The target is hemerythrin from an unclassified Candidatus Margulisiibacteriota bacterium.

Target sequence: MDFIVWNDTYSLNVANINEQHKELFELINNFYRGVDKSINKKTLSKVLAEFLNYTKYHFSTEETFLHKHDYPYYEEHKLVHDKFIMEIVDFQKAFNNDDIQPTIELLKFIKNWLISHIFIMDKQYSTYFQENDMIPG

Starting nanobody, numbered sequentially along the chain: QVKLQESGGGLVQPGGSLRLSCASSVPIFDFLGMGWYRQAPGKQRELVAGIPYPDHLMYADSVKGRFTISRDDAKNTVFLQMNSLTTEDTAVYYCNAVVLEDDEPREYWGQGTQVTVSS

Folding the sequences together gives this model.
């Protein structure tokens, strides 16, 4: 059973962002399975790096879209993204130095962060563009 | 089923203060996020302040420095302290919660409470 499961309640009016959110779900599930099955550190480090790199790519895509369309709350949205990246980078650094280990509680934090972010912040911009007839392409 | 009940709205003069409360029928400690939205006549509903995850508070630019969102898990309540109110703050204020039920996110909304800022 997957740790996080996509369904249409997550959908925004931005098709490429929806596809990127689906990919993030898969990467979170891969990270969860690696932790749950206690895979070796070298492999788990690669899984974490893949998740982090894709997250940066996804955030950059979203931020570029919001900035291009003069979204009024672009700076707040980017700040939340930057803070999350900083937290995961700090974890990655400590994990690679053998200072800490990933736990199911970390995975729960990541899952809950992403769900809340989509439903509160991402839907805010989706609603904004829909109400202003700005259909992103 | 989660039920949200807003209170604390009313009529206030410009420069005045109000404190809104949103009481949940169930414990809120594991909610994914809670927030306050408002809708003025003829305008779209907008986020005013939110707690999207445990250590982050967010505010619309128009209310930063004047409004403070907080939560009290022991009371199952989220608050919005509104200071230095202006007529532009007149709206119906809605409480919102995002909850994970059987691995499915669900949104819950209160019925709204009217805030009117007028001389």
């Amino acid at each position: 059973m997957d740790f996080i499961v996509w369904n249409d309640t997550y959908s925004l009016n931005v098709a490429n962002i929806n596809e990127q959110h689906k990919e993030l779900f898969e990467l979170i599930n891969n990270f969860y399975r690696g932790v749950d099955k206690s895979i070796n550190k070298k492999t788990l480090s690669k899984v974490l790096a893949e998740f982090l790199n894709y997250t940066k790519y996804h955030f950059s895509t979203e931020e570029t879209f919001l900035h291009k369309h003069d979204y009024p709350y672009y700076e707040e949205h980017k700040l939340v993204h930057d803070k999350f990246i900083m937290e995961i980078v700090d974890f990655q650094k400590a994990f690679n130095n053998d200072d800490i280990q990933p736990t199911i509680e970390l995975l729960k934090f990541i899952k809950n962060w992403l769900i809340s972010h989509i439903f509160i912040m991402d839907k805010q911009y989706s609603t904004y563009f829909q109400e202003n007839d700005m259909i992103p392409g | 089923q989660v039920k949200l009940q807003e209170s604390g709205g009313g009529l206030v003069q410009p420069g005045g203060s109000l404190r809104l409360s949103c009481a949940s029928s169930v414990p809120i400690f594991d909610f994914l996020g809670m927030g306050w939205y408002r809708q003025a006549p003829g305008k779209q509903r907008e986020l005013v302040a939110g707690i999207p995850y445990p250590d982050h508070l967010m505010y619309a630019d128009s209310v930063k420095g004047r409004f403070t969102i907080s939560r009290d898990d022991a009371k199952n309540t989220v608050f919005l302290q509104m200071n230095s109110l202006t007529t532009e703050d007149t709206a119906v204020y809605y409480c919102n919660a995002v909850v994970l039920e059987d691995d499915e996110p669900r949104e819950y909304w209160g019925q709204g409470t009217q805030v009117t800022v007028s001389s």

All structures and binding effects described here come from computer modelling rather than measurement.

The first step is L100I in CDR3, where the leucine grazes target K111 and I115. Predicted binding is weaker, and the model cannot place the variant with confidence. Branching closer to the backbone may suit this loop poorly.

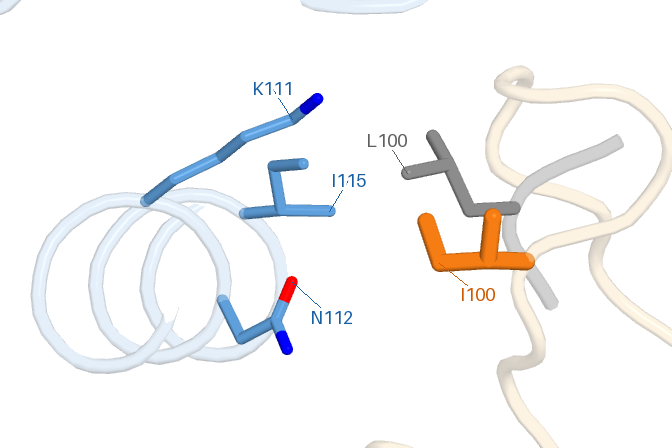
L100I near target K111, N112 and I115, with the old side chain gray, the new one orange and target residues blue. In every panel, a dashed line is a polar contact in that particular model; the description keeps to bonds found in a majority of the models.

P105T replaces a CDR3 proline resting against target Y10, I115 and F119. It is predicted to diminish binding, and no reliable pose emerges. Proline probably both stiffens the loop and fits this nonpolar patch.

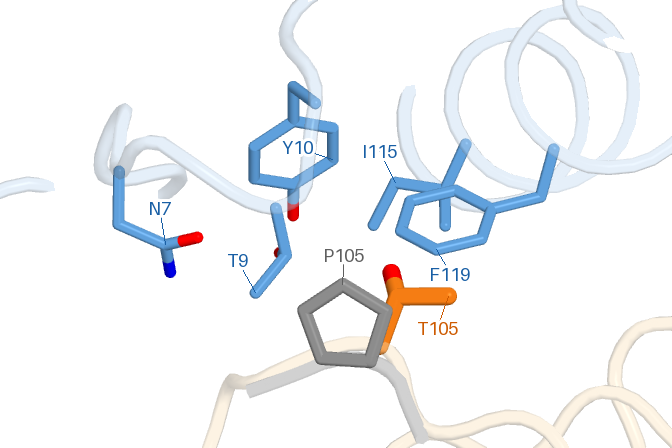
P105T overlaid on the earlier pose, with target Y10, I115 and F119.

In CDR2, M58R changes a methionine lying against target E76 and M121. Predicted binding is much stronger, and this becomes the working design. The arginine forms a salt bridge with target E76 and a hydrogen bond with Q124, so a long, positive side chain seems to suit these polar neighbors. The pose also shifts: binder Y53 leaves target V80 for F109 and N112, while framework contacts with target Q124 and E131 disappear.

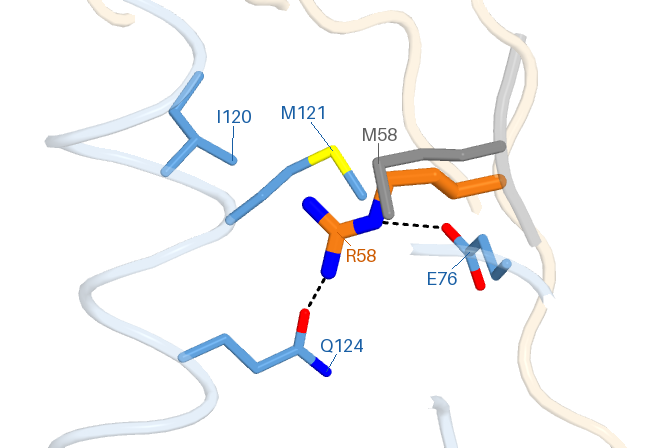
M58R among target E76, I120, M121 and Q124.

Next comes L32R in CDR1. The leucine sits against target N112, I115 and S116, with a backbone hydrogen bond to S116. The substitution is computed to be strongly unfavorable, leaving the pose uncertain. This uncharged surface may have little room for a long, charged group.

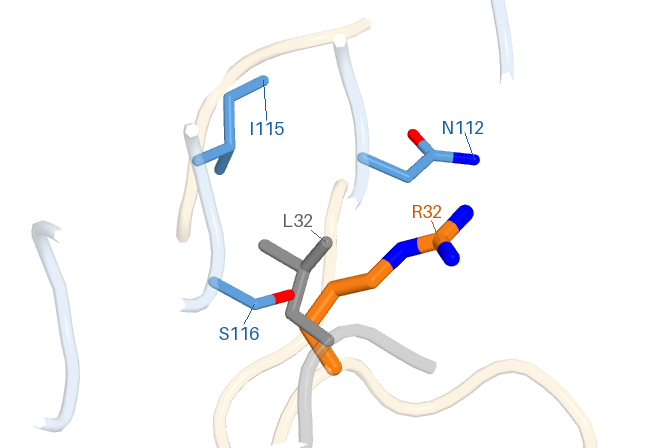
L32R beside target N112, I115 and S116.

Y53R alters the CDR2 tyrosine that contacts target F109, N112 and W113 and makes a backbone hydrogen bond to S116. The variant is predicted to bind far worse, with no dependable placement. Arginine is presumably a poor stand-in among aromatic neighbors.

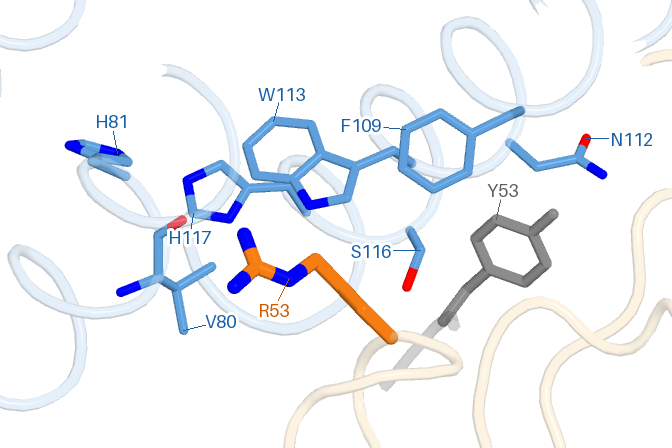
Y53R overlaid on the earlier pose, near target F109, N112, W113 and S116.

L100N revisits the CDR3 leucine, which now leans on target I115. It is predicted to be deleterious. The asparagine only brushes target Y10, K111, N112 and I115, and binder D103 loses contact with target V5. Together with the isoleucine result, this suggests that both leucine's shape and its nonpolar character matter.

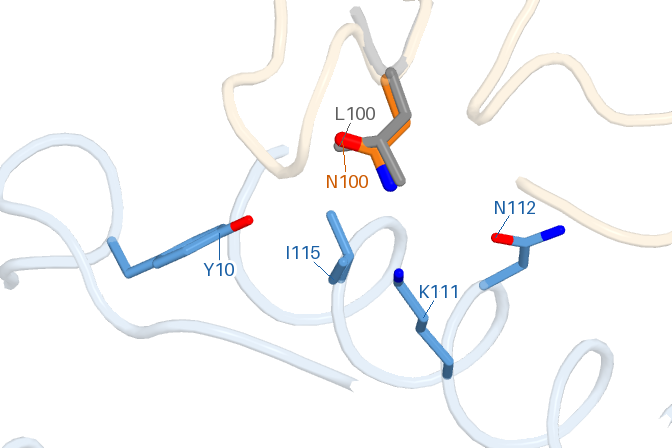
L100N with target Y10, K111, N112 and I115.

Y53S puts a small side chain in place of the ring beside target F109, N112 and W113. Predicted binding is much weaker, and the model finds no convincing arrangement. Serine likely leaves most of that surface uncovered.

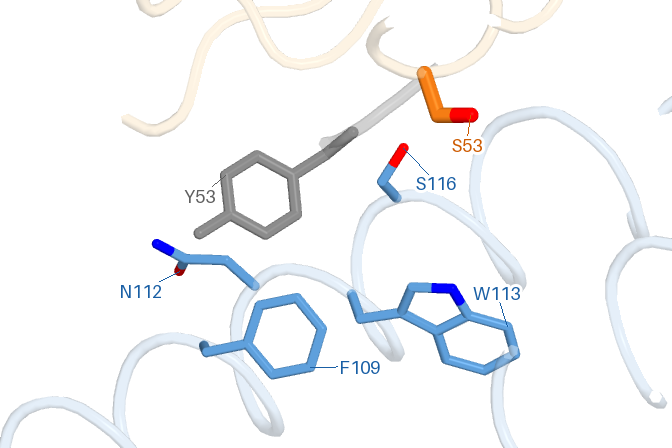
Y53S facing target F109, N112, W113 and S116.

H56V swaps out a CDR2 histidine that touches target V80. It is predicted to diminish binding sharply, and the docking becomes uncertain. Valine is shorter and its side chain cannot hydrogen bond, although the one contact does not explain so large an effect.

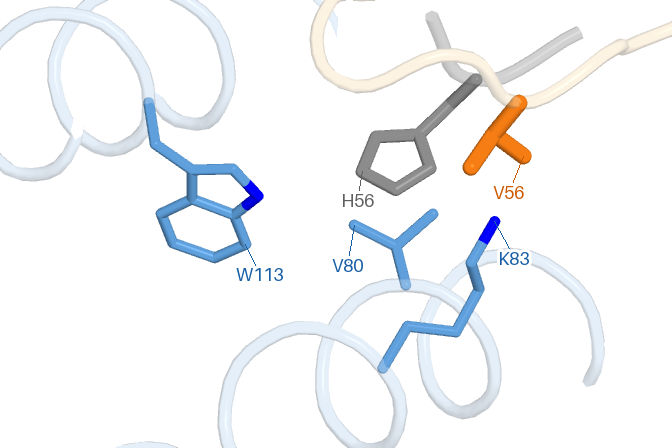
H56V near target V80, K83 and W113.

In CDR3, V98M lengthens a side chain nestled against target F119 and I120. The change is computed to be highly unfavorable, without a trustworthy pose. Both residues are hydrophobic, so size or shape is the likelier problem.

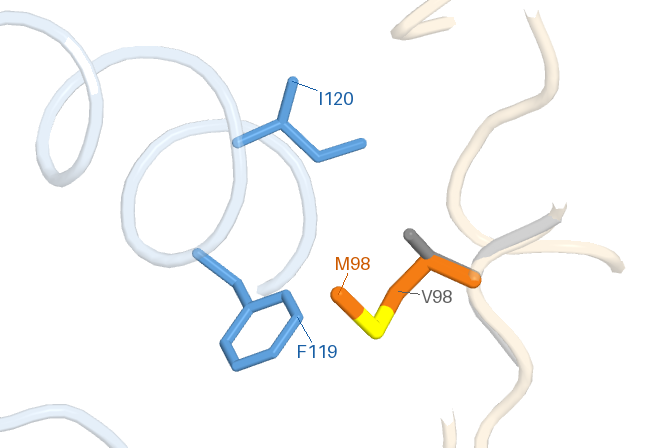
V98M overlaid on the earlier pose, with target F119 and I120.

Y53F removes only the hydroxyl from the tyrosine next to target F109, N112 and W113. This variant is predicted to bind far worse and cannot be placed reliably. An aromatic ring alone is apparently insufficient, though the tyrosine's contacts do not reveal what the hydroxyl contributes.

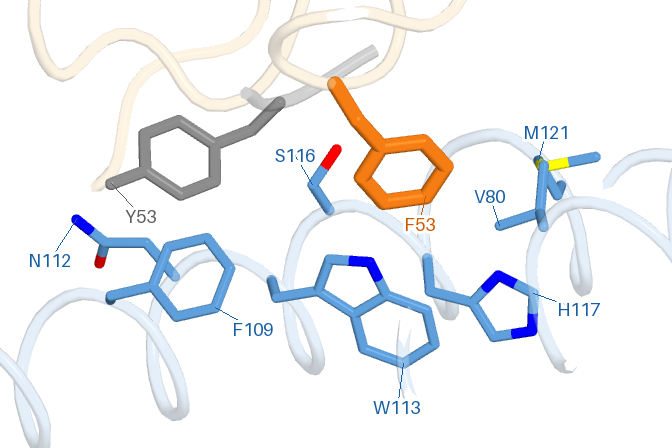
Y53F amid target residues including F109, W113, S116 and H117.

E104G trims away a CDR3 glutamate that skims target N7 and T9. It is predicted to boost binding and joins M58R in the working design. The glycine scarcely reaches target Y10, but binder P105 gains contact with target I115, while binder D103 loses its contact with target V5 and its salt bridge to K111. Added flexibility may let the loop settle against the nonpolar patch.

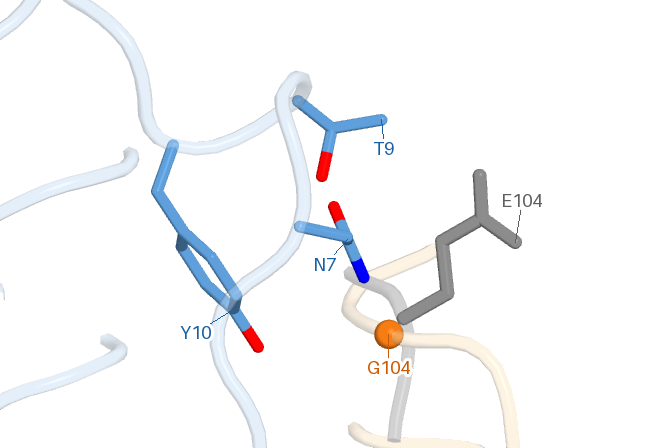
E104G near target N7, T9 and Y10.

Next door, D103N neutralizes an aspartate in glancing contact with target N7. Predicted binding is far weaker. The asparagine touches N7 just as lightly, but binder Y53 moves from target F109 and N112 toward V80 and M121, losing its backbone hydrogen bond to S116. The local contacts do not account for this distant rearrangement.

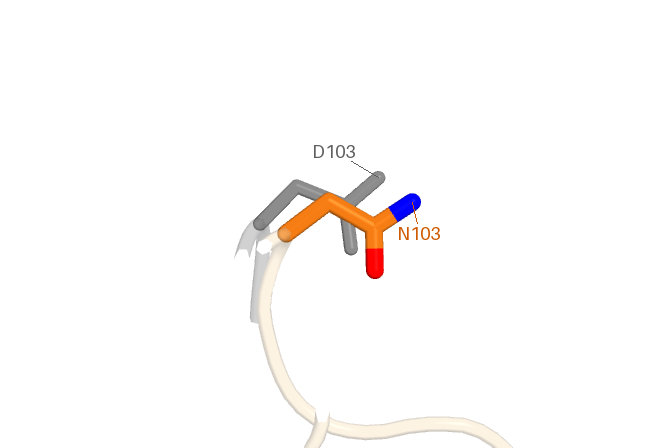
D103N, with no target residue close enough to be drawn.

E107L replaces a CDR3 glutamate at the edge of target F119. It is predicted to be strongly deleterious, and the pose is left in doubt. Leucine might seem a natural partner for phenylalanine, and this faint contact offers no explanation for the result.

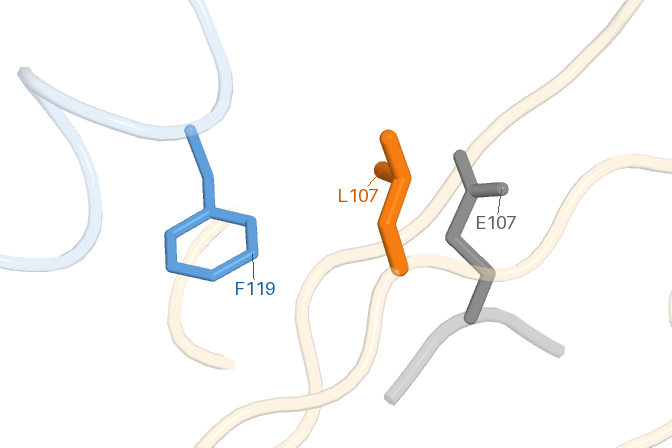
E107L beside target F119.

Y53D introduces an acid where the tyrosine meets target F109, N112 and W113. The computed effect is very unfavorable, with no settled binding position. Like the earlier replacements, aspartate lacks tyrosine's combination of ring and hydroxyl, and burying its charge is probably costly.

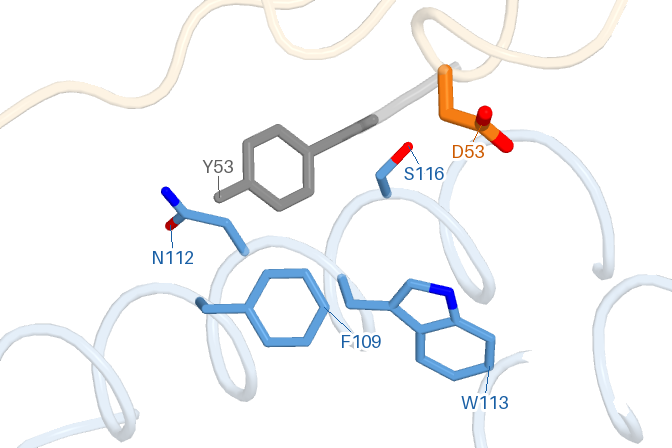
Y53D with target F109, N112, W113 and S116.

R58N shortens the CDR2 residue that pairs with target E76 and hydrogen bonds to Q124. The variant is predicted to bind much worse. Asparagine hardly reaches either partner, and binder Y53 slips from target F109 and N112 toward V80, which it also touched with methionine at 58. Arginine's reach and polar tip may help hold the shifted pose.

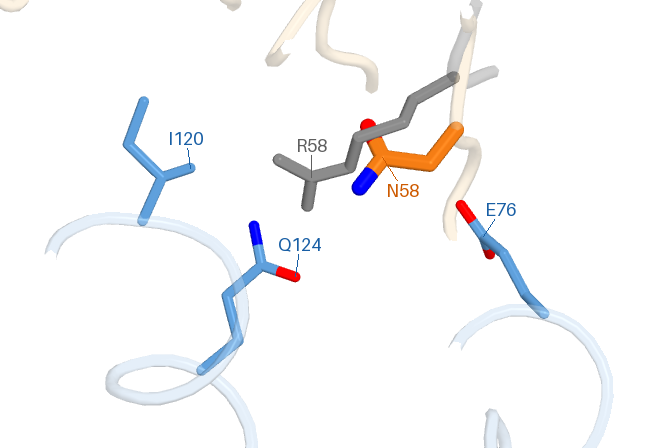
R58N near target E76, I120 and Q124.

Y53R is now tried with E104G present, again replacing the ring against target F109, N112 and W113. Predicted binding is much weaker here too, and the placement is unreliable. The altered CDR3 does not appear to relax the preference for tyrosine.

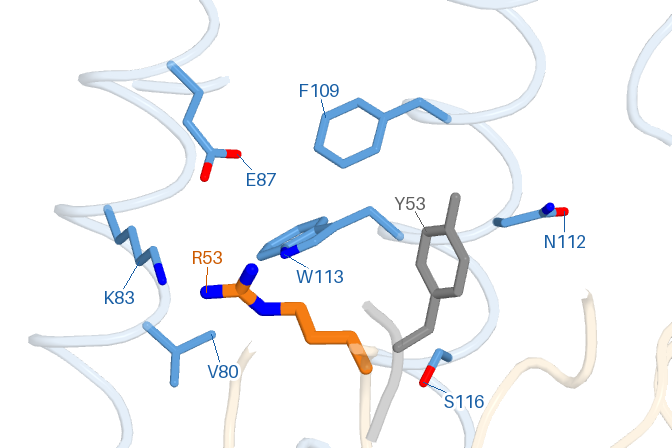
Y53R among target residues including V80, F109, N112 and W113.

P52V exchanges a CDR2 proline that rests on target I120. It is predicted to boost binding greatly and enters the working design. Valine contacts both I120 and M121 on the target, and binder L100 gains contact with target K111. Binder R58 loses its salt bridge with target E76, so better hydrophobic coverage, perhaps with a freer backbone, seems to outweigh that loss.

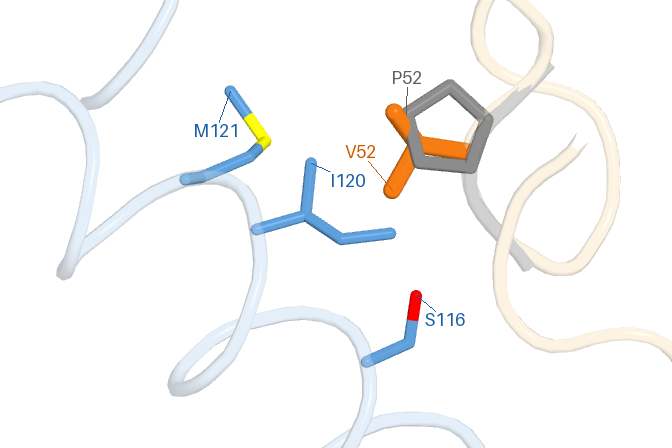
P52V against target S116, I120 and M121.

The best design overall carries P52V+M58R+E104G. It is predicted to bind far better than the starting nanobody, and its interface is modelled with confidence.

Final sequence: QVKLQESGGGLVQPGGSLRLSCASSVPIFDFLGMGWYRQAPGKQRELVAGIVYPDHLRYADSVKGRFTISRDDAKNTVFLQMNSLTTEDTAVYYCNAVVLEDDGPREYWGQGTQVTVSS

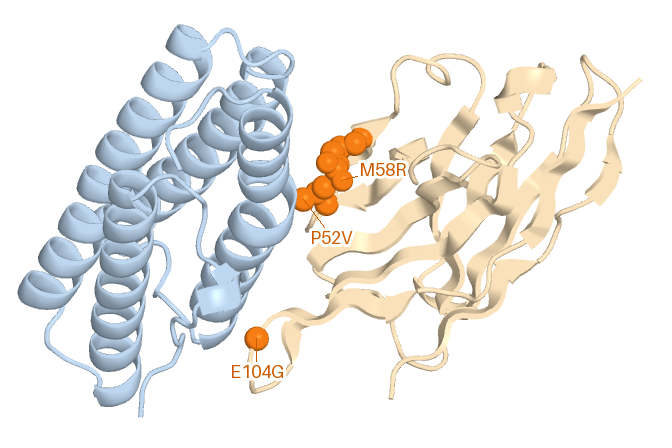
The final complex, with the target pale blue, the binder pale orange and the side chains at 52, 58 and 104 marked by orange spheres.

The predictions favor a binder that covers the target's helical surface from F109 to M121 with closely fitted, mostly nonpolar side chains. That means binder L32 against target N112, I115 and S116, and binder V52 against target I120 and M121. Position 53, facing target F109, N112 and W113, calls specifically for tyrosine. In CDR3, compact V98 meets target F119 and I120, L100 meets target K111 and I115, and P105 covers target Y10, I115 and F119, with a flexible glycine favored at 104.

Around this core, the predictions favor polar residues. Binder R58 hydrogen bonds to target Q124, binder H56 hydrogen bonds to target E76 while touching V80 and M121, and binder D55, never varied here, forms a salt bridge with target K83. The acids at binder 103 and 107, near target N7 and F119, are best retained despite their modest contacts. The changes to avoid are a charge at 32 or 53, a shorter side chain at 56 or 58, and extra length at 98. Even conservative swaps such as L100I, Y53F and D103N are predicted to diminish binding.